# Tuning a minibinder against a Sesamum Gag-pol polyprotein

The target was a Gag-pol polyprotein from Sesamum, possibly just one domain of it: MDKPLPQILSNGSSSDERETFERWHATTAKHTRNVATKEFFRTKTTERSSVPEHGVKMLSLVEKLEDLKVRLDNDTYIDVILQSLPPFYDPFIVNFNINGLEKSLNELINMLVKYEATTKKSTPSVLVG

The starting binder had 90 residues: SEEGRKIAEELKRKYPEFDKDMVELFQFIEANDFTEKEAQIMFVQFLLMVMDNNPNLSMEALGLMAGLFLAWLEEYKPKRAARQAAAANQ

Predicted structure:
């Protein structure tokens, strides 16, 4: 069943139509913020850190922030790492998101190190006896 | 305090643009109406960039910047809630 998004809000609009319109606007605003965030950092970043170095920096930062009683959600740090990954890691990101399991920051970093090591070994020795 | 003053002096010496960059970040978050969670994500990304660009900054200097962000965030949250309440009445 295909239902078009309401184009006009009025005093007589149903609550379902208002909720649909508000959801559409919230989704659009989130997309706009995602694009703006990428643009903000694009001109300021020279990149260069490897994924293992980025992970170690993140762990050190988290430890210091906790010492200063600055508490952020665990998934905030995970999201930052995933968003910073170059395209080489796209298959990893898809698989990580599909599994949907709770992971610690440490577990994510270990998984990324393992993925890099396994994926960069593109030509293993032939050991068929 | 004396420790706080020394850390602030280190930050100004090693990263003289930090005030401008922090203000720019806060203005960017406000202009794009970031949720609290999105603002936190962006601040962590900002700190990682600062670490890359200024490898000689101490973790205490980064902590000072985090404190400034949190103080700003406490002011931002009610401001954003008021804007959203006003929009809901349109």
């Amino acid at each position: 069943m295909d239902k078009p998004l309401p184009q006009i809000l009025s005093n007589g609009s149903s609550s379902d139509e208002r909720e649909t319109f508000e959801r559409w606007h919230a989704t659009t605003a989130k997309h706009t913020r995602n694009v703006a965030t990428k643009e903000f950092f694009r001109t300021k970043t020279t990149e260069r850190s490897s994924v293992p170095e980025h992970g170690v920096k993140m762990l050190s930062l988290v430890e210091k922030l906790e010492d200063l009683k600055v508490r952020l959600d665990n998934d905030t740090y995970i999201d930052v790492i995933l968003q910073s990954l170059p395209p080489f890691y796209d298959p990893f990101i898809v698989n990580f998101n599909i599994n949907g399991l709770e992971k610690s920051l440490n577990e994510l970093i270990n998984m990324l190190v393992k993925y890099e090591a396994t994926t960069k070994k593109s030509t293993p020795s032939v050991l068929v006896g | 305090s004396e420790e706080g003053r020394k850390i602030a002096e280190e930050l100004k010496r090693k990263y003289p643009e930090f005030d401008k960059d922090m203000v720019e970040l806060f203005q960017f978050i406000e202009a794009n109406d970031f949720t609290e969670k999105e603002a936190q994500i962006m601040f962590v990304q900002f700190l990682l960039m600062v670490m890359d660009n200024n490898p000689n900054l101490s973790m205490e200097a980064l902590g000072l910047m985090a404190g400034l962000f949190l103080a700003w965030l406490e002011e931002y949250k009610p401001k954003r809630a008021a804007r959203q309440a006003a929009a809901a009445n349109q």

The site was mostly helical. On the target, Phe40 and Phe41 formed an aromatic patch, while Met58, Leu61, Tyr77 and Val80 offered further nonpolar surface. Charged target residues included Arg33, Lys44, Lys57, Lys64 and Asp79. The binder's third helix made most of the contacts, flanked by its second and fourth.

Every structure here, and every gain, loss or tie, was computed rather than measured. Swaps were made in the binder, always on the best design so far.

## 1. Phe34Val

Binder Phe34, in a loop, lay against target Arg33. With valine introduced, predicted affinity held steady. The smaller residue only grazed Arg33, suggesting that the ring contributed little. The starting design stayed.

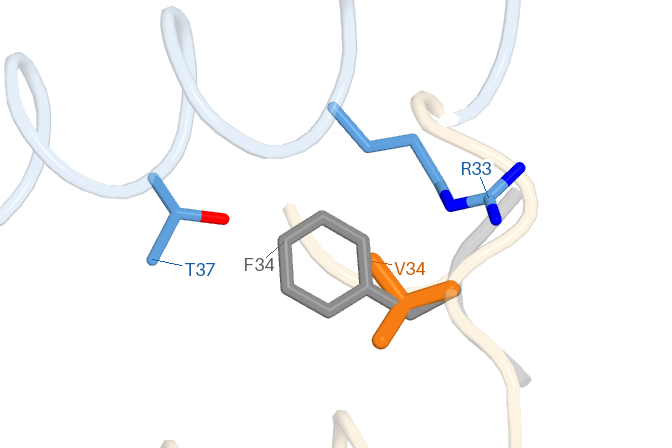
Phe34Val near target Arg33 and Thr37, with the old side chain gray, the new one orange and target residues blue. The close-ups each come from a single predicted structure, whose polar contacts are dashed; a bond that most other predictions lack is treated as absent in the text.

## 2. Phe28Gln/Asn53Arg

Binder Phe28, in the second helix, covered target Ala36, Thr37 and Phe40; binder Asn53, in the third, brushed target Lys44 and Thr46. The pair appeared to leave predicted binding unchanged. Glutamine kept only the Phe40 contact, and arginine scarcely reached Lys44. Neither was adopted.

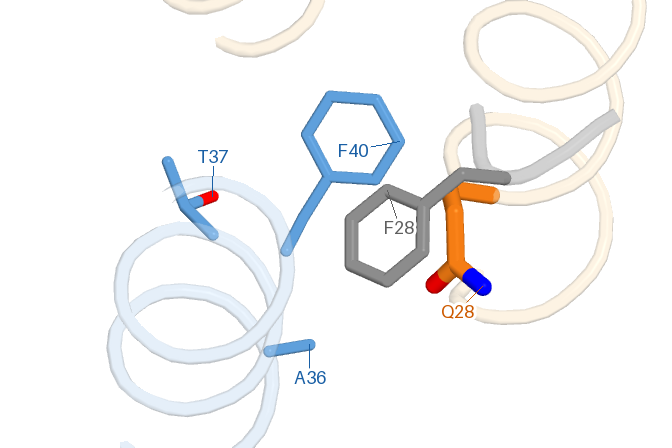
Phe28Gln beside target Ala36, Thr37 and Phe40.

## 3. Ile41Met

Binder Ile41, in the third helix, rested on target Thr76 and Val80. The methionine design's predicted interface was better than the starting one. Methionine kept both contacts and added target Asp79, probably because its longer, unbranched chain reached farther along the surface. It was carried forward.

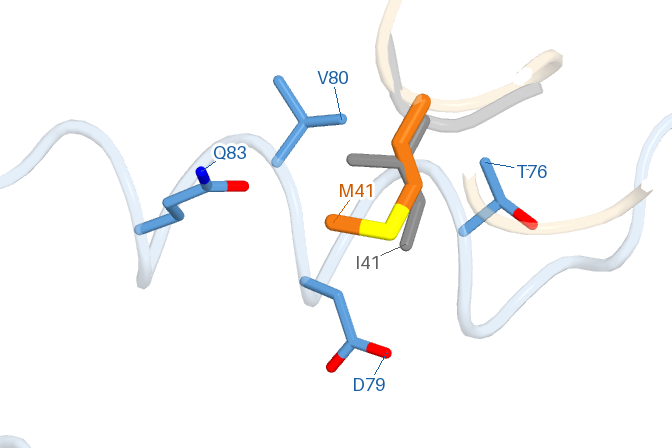
Ile41Met with target Thr76, Asp79, Val80 and Gln83.

## 4. Phe28Met

Binder Phe28 now touched target Ala36 and Phe40. The modelled interaction kept its strength with methionine. Only the Ala36 contact remained, but binder Phe46 picked up target Phe40, perhaps compensating. Phe28 was retained.

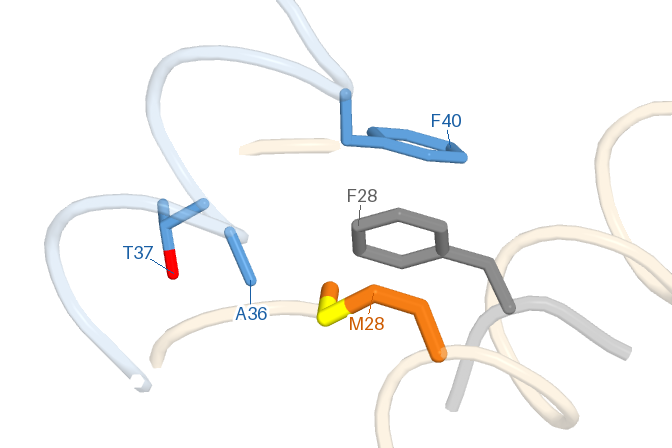
Phe28Met beside target Ala36, Thr37 and Phe40.

## 5. Met41Tyr/Asn53Asp

Binder Met41 spanned target Thr76, Asp79 and Val80, while binder Asn53 grazed target Lys44. After these swaps, the target was predicted to be bound worse than by the best design so far. No reliable pose emerged. A rigid ring may have fitted poorly at 41, but the aspartate could also have been responsible.

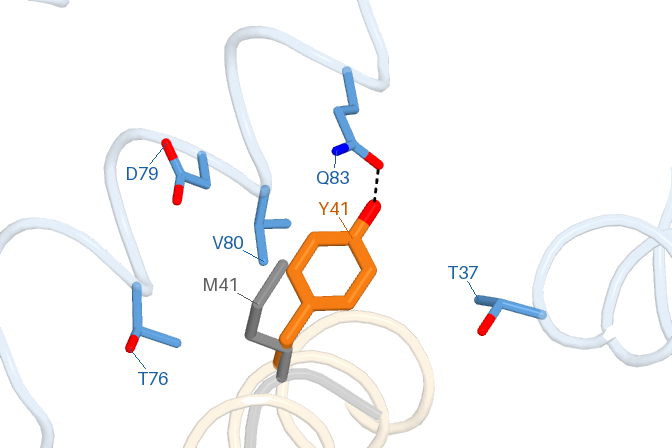
Met41Tyr with target Thr76, Asp79, Val80 and Gln83.

## 6. Glu24Arg/Met42Lys

Binder Glu24, in the second helix, touched target Phe40 and formed a salt bridge with target Lys44. Binder Met42, in the third, lay on target Thr37, Phe40 and Phe41. With both swaps introduced, predicted affinity fell. The binder shifted, leaving both new residues with only glancing contacts. Reversing a paired charge and placing a charge on an aromatic patch were both plausible causes.

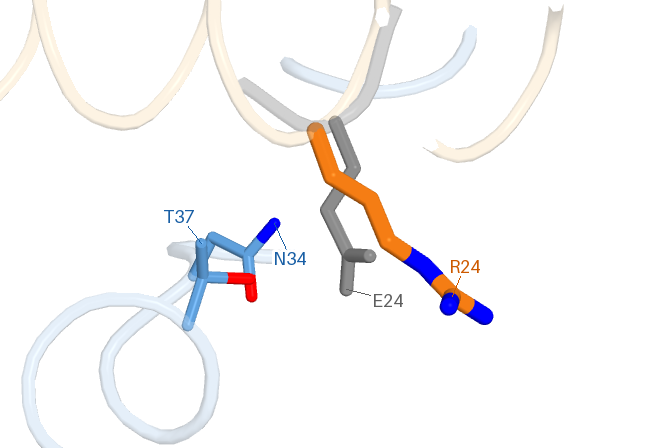
Glu24Arg near target Asn34 and Thr37, with the old binder laid onto the new pose.

## 7. Met59Gln

Binder Met59, in the fourth helix, leaned on target Lys64. Glutamine appeared to improve modelled binding. It touched target Leu68 as well as Lys64, and binder Leu62 also met Lys64. A polar amide may have suited this charged neighbourhood better. The swap joined Ile41Met in the best design so far.

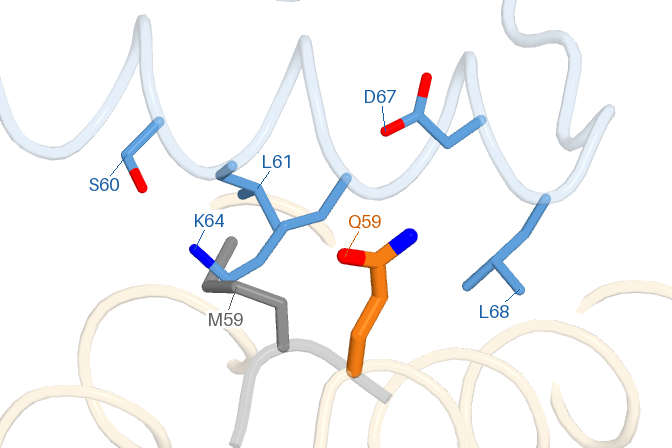
Met59Gln with target Lys64, Asp67 and Leu68.

## 8. Gln45Arg

Binder Gln45, midway along the third helix, contacted target Phe41 and Val80 and hydrogen-bonded to target Gln83. With arginine, the predicted interface was worse than that of the best design so far. All three interactions survived, so the contacts did not explain the loss. Burying a charge may have been costly.

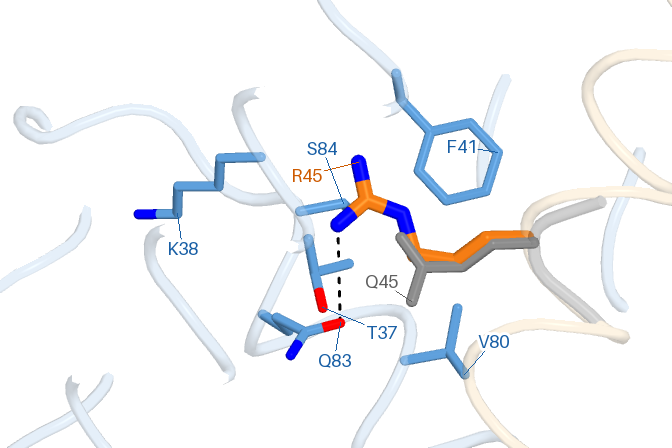
Gln45Arg among target Phe41, Val80 and Gln83.

## 9. Met41His

Binder Met41 now lay along target Asp79, Val80 and Gln83. The histidine variant's modelled interaction lost a great deal of strength, and no trustworthy pose was found. A stiff, polar ring probably could not follow the surface as methionine did.

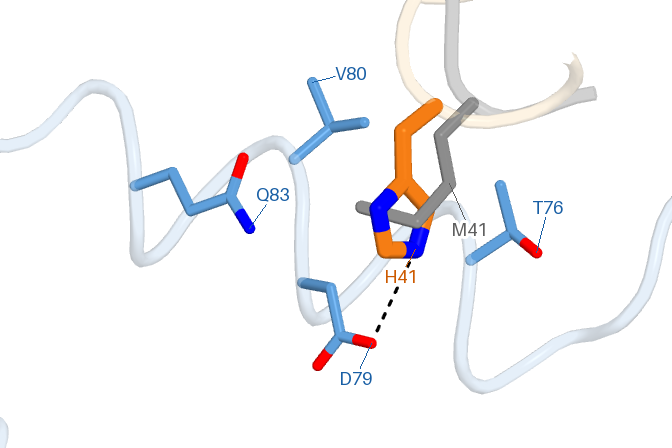
Met41His with target Thr76, Asp79, Val80 and Gln83.

## 10. Glu38Met

Binder Glu38, early in the third helix, lay against target Arg33 and formed a salt bridge with it. After the swap, the target was expected to be bound less well. Methionine still touched Arg33 but could not pair with its charge, suggesting that contact alone was insufficient.

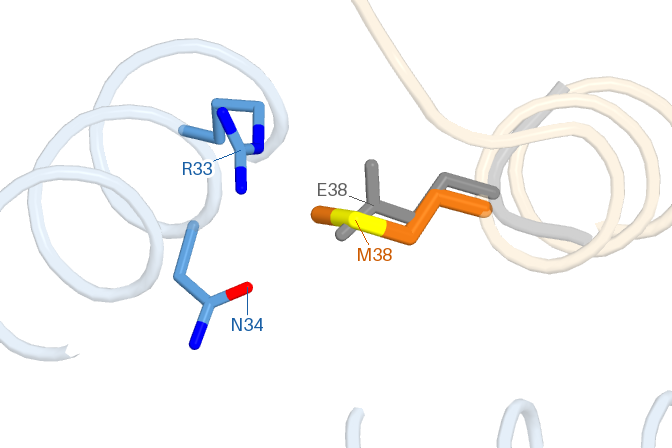
Glu38Met near target Arg33 and Asn34.

## 11. Phe28Leu/Met42Ile

Binder Phe28 touched target Ala36 and Phe40, and binder Met42 touched target Thr37, Phe40 and Phe41. With the pair introduced, computed affinity dropped. Leucine kept both contacts, whereas isoleucine lost Phe40. Since position 28 had tolerated other residues, the shorter, branched isoleucine was the likelier cause, though it was not tested alone.

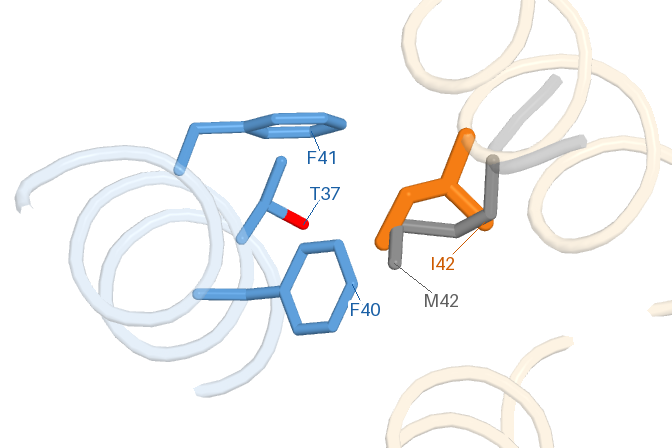
Met42Ile against target Thr37, Phe40 and Phe41.

## 12. Gln40Tyr/Leu48Phe

In the third helix, binder Gln40 touched target Leu72 and Asp73 and hydrogen-bonded to target Thr76. Binder Leu48 sat against target Lys57, Met58 and Leu61. These swaps appeared to impair predicted binding severely. The complex could not be modelled with confidence; either bulky ring might have crowded the interface.

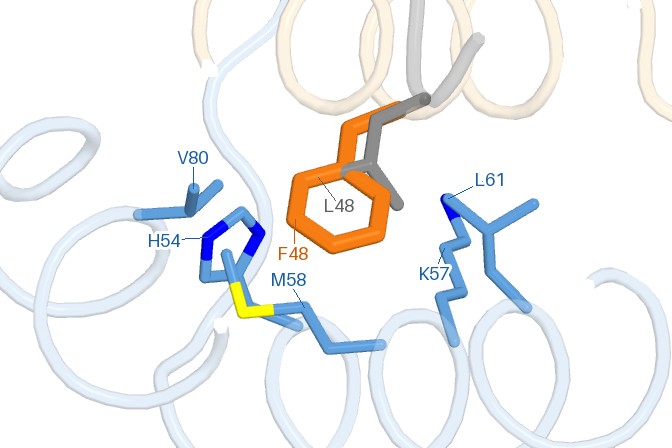
Leu48Phe with target His54, Lys57, Met58 and Leu61.

## 13. Gln40Leu/Leu47Val

Binder Gln40 held its hydrogen bond to target Thr76, while binder Leu47, two turns along, touched target Leu61 and Leu65. The predicted interface was poorer than that of the best design so far. Leucine at 40 lost the hydrogen bond and kept only target Leu72, and valine fell short of Leu65. Either loss could have mattered.

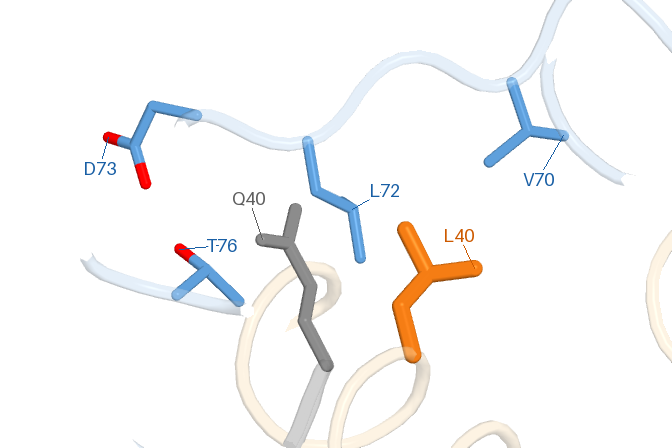
Gln40Leu near target Leu72, Asp73 and Thr76.

## 14. Glu38Lys

Binder Glu38 was still paired with target Arg33. The lysine variant's computed interaction weakened sharply. Lysine found no stable contact, the binder moved, and the salt bridge from binder Glu24 to target Lys44 disappeared. Repulsion from Arg33 would explain why reversing the charge cost more than removing it.

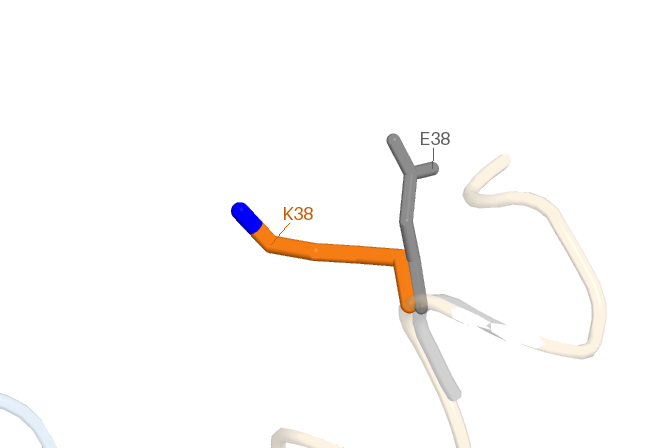
Glu38Lys, with the old binder laid onto the new pose and no target residue close enough to draw.

## 15. Val44Leu

Binder Val44, in the third helix, nestled among target Met58, Tyr77 and Val80. After the swap, the target was predicted to be bound far worse. Leucine traded Met58 for target Leu72, and binder Leu47 and Leu62 lost their contacts with target Leu65 and Lys64, respectively. The extra bulk may have disturbed neighbouring packing in this design.

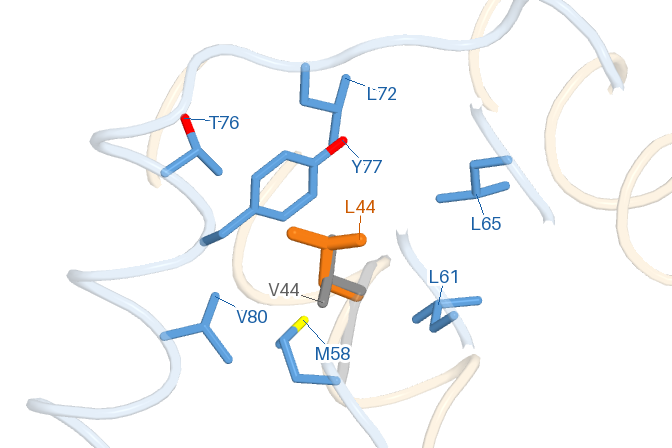
Val44Leu among target Met58, Leu72, Tyr77 and Val80.

## 16. Asp21Glu/Asn53Lys

Binder Asp21, in the second helix, had no lasting target contact, while binder Asn53 hydrogen-bonded to the backbone of target Lys44. With both swaps introduced, predicted affinity rose. Glutamate still made no lasting contact and lysine kept the backbone bond, so neither offered a direct explanation. Elsewhere, binder Met51 and Leu62 gained contacts with target Lys64 and Leu65, respectively. Both swaps were carried forward.

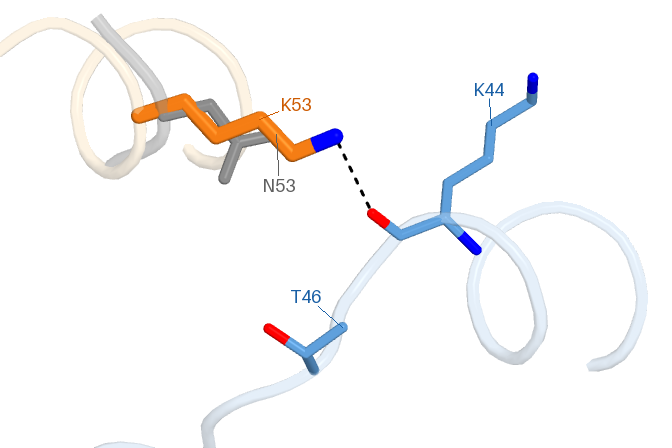
Asn53Lys beside target Lys44 and Thr46.

## 17. Val44Leu

In the updated design, binder Val44 still touched target Met58, Tyr77 and Val80. Leucine appeared to have no effect on predicted binding. This time it added target Leu72 without giving up Met58, although binder Gln40 lost its hydrogen bond to target Thr76. The cost of extra bulk seemed to depend on the rest of the binder. Valine stayed.

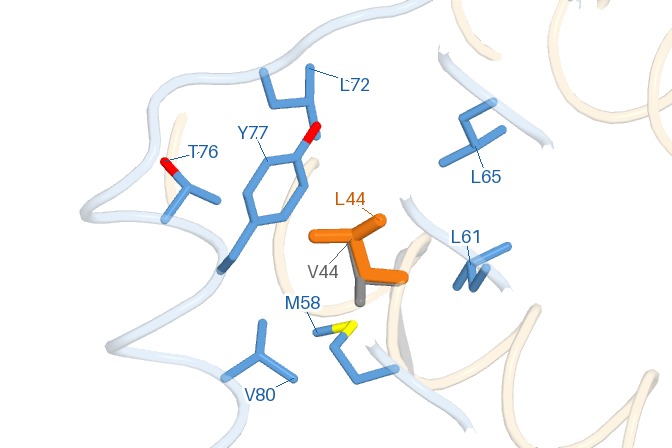
Val44Leu in the updated design, among target Met58, Leu72, Tyr77 and Val80.

## 18. Met41Ile

Binder Met41 stretched across target Thr76, Asp79, Val80 and Gln83. With isoleucine restored, the predicted interface was worse than that of the best design so far. Isoleucine reached only Asp79 and Val80, and binder Gln45 lost its hydrogen bond to target Gln83. This supported the idea that methionine's reach mattered.

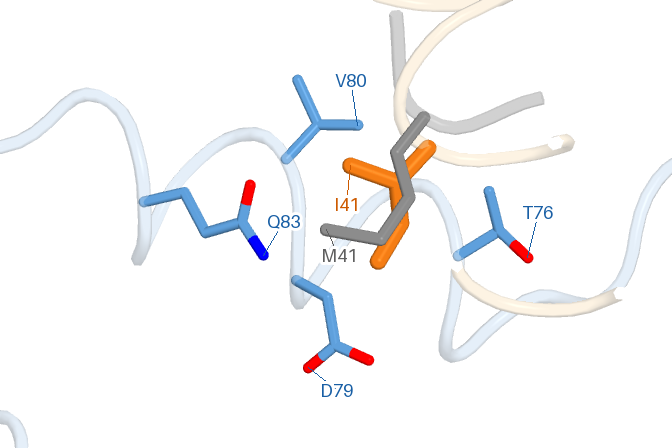
Met41Ile with target Thr76, Asp79, Val80 and Gln83.

## The final design

The best overall was design 16, carrying Asp21Glu/Ile41Met/Asn53Lys/Met59Gln. It was predicted to bind far better than the starting design, with a confidently modelled interface.

Its sequence was: SEEGRKIAEELKRKYPEFDKEMVELFQFIEANDFTEKEAQMMFVQFLLMVMDKNPNLSQEALGLMAGLFLAWLEEYKPKRAARQAAAANQ

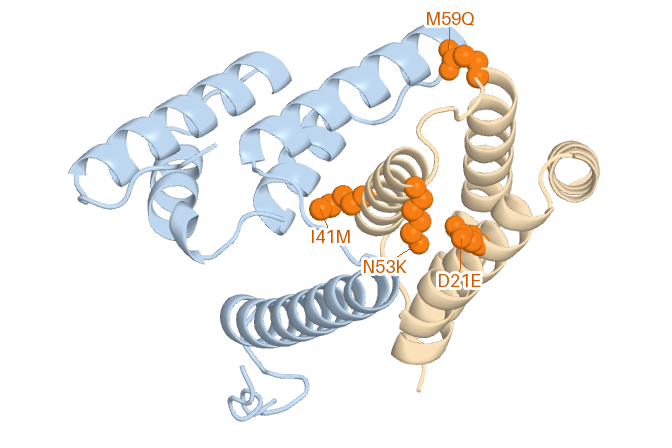
The final complex, with the target pale blue, the binder pale orange and side chains that differ from the start as orange spheres.

## What this target wants

The predictions favored an interface carried by the binder's third helix. Position 41 did best with a long, flexible methionine across target Thr76, Asp79, Val80 and Gln83. Binder Val44 suited the pocket at target Met58, Tyr77 and Val80, where leucine was at best neutral. Binder Met42 covered target Phe40 and Phe41, while binder Leu47 and Leu48 met target Leu61, though these three were changed only in paired swaps.

Among polar residues, the predictions favored an acid at binder position 38 opposite target Arg33, glutamine over arginine at 45, and glutamine over methionine at 59. Evidence for binder Glu24 opposite target Lys44, binder Gln40 beside target Thr76, and binder Glu21 with Lys53 came only from pairs. Binder positions 28 and 34 were tolerant.

The predictions argued against a positive charge facing target Arg33, rings or a return to isoleucine at binder position 41 and, less certainly, bulky aromatics at binder positions 40 and 48.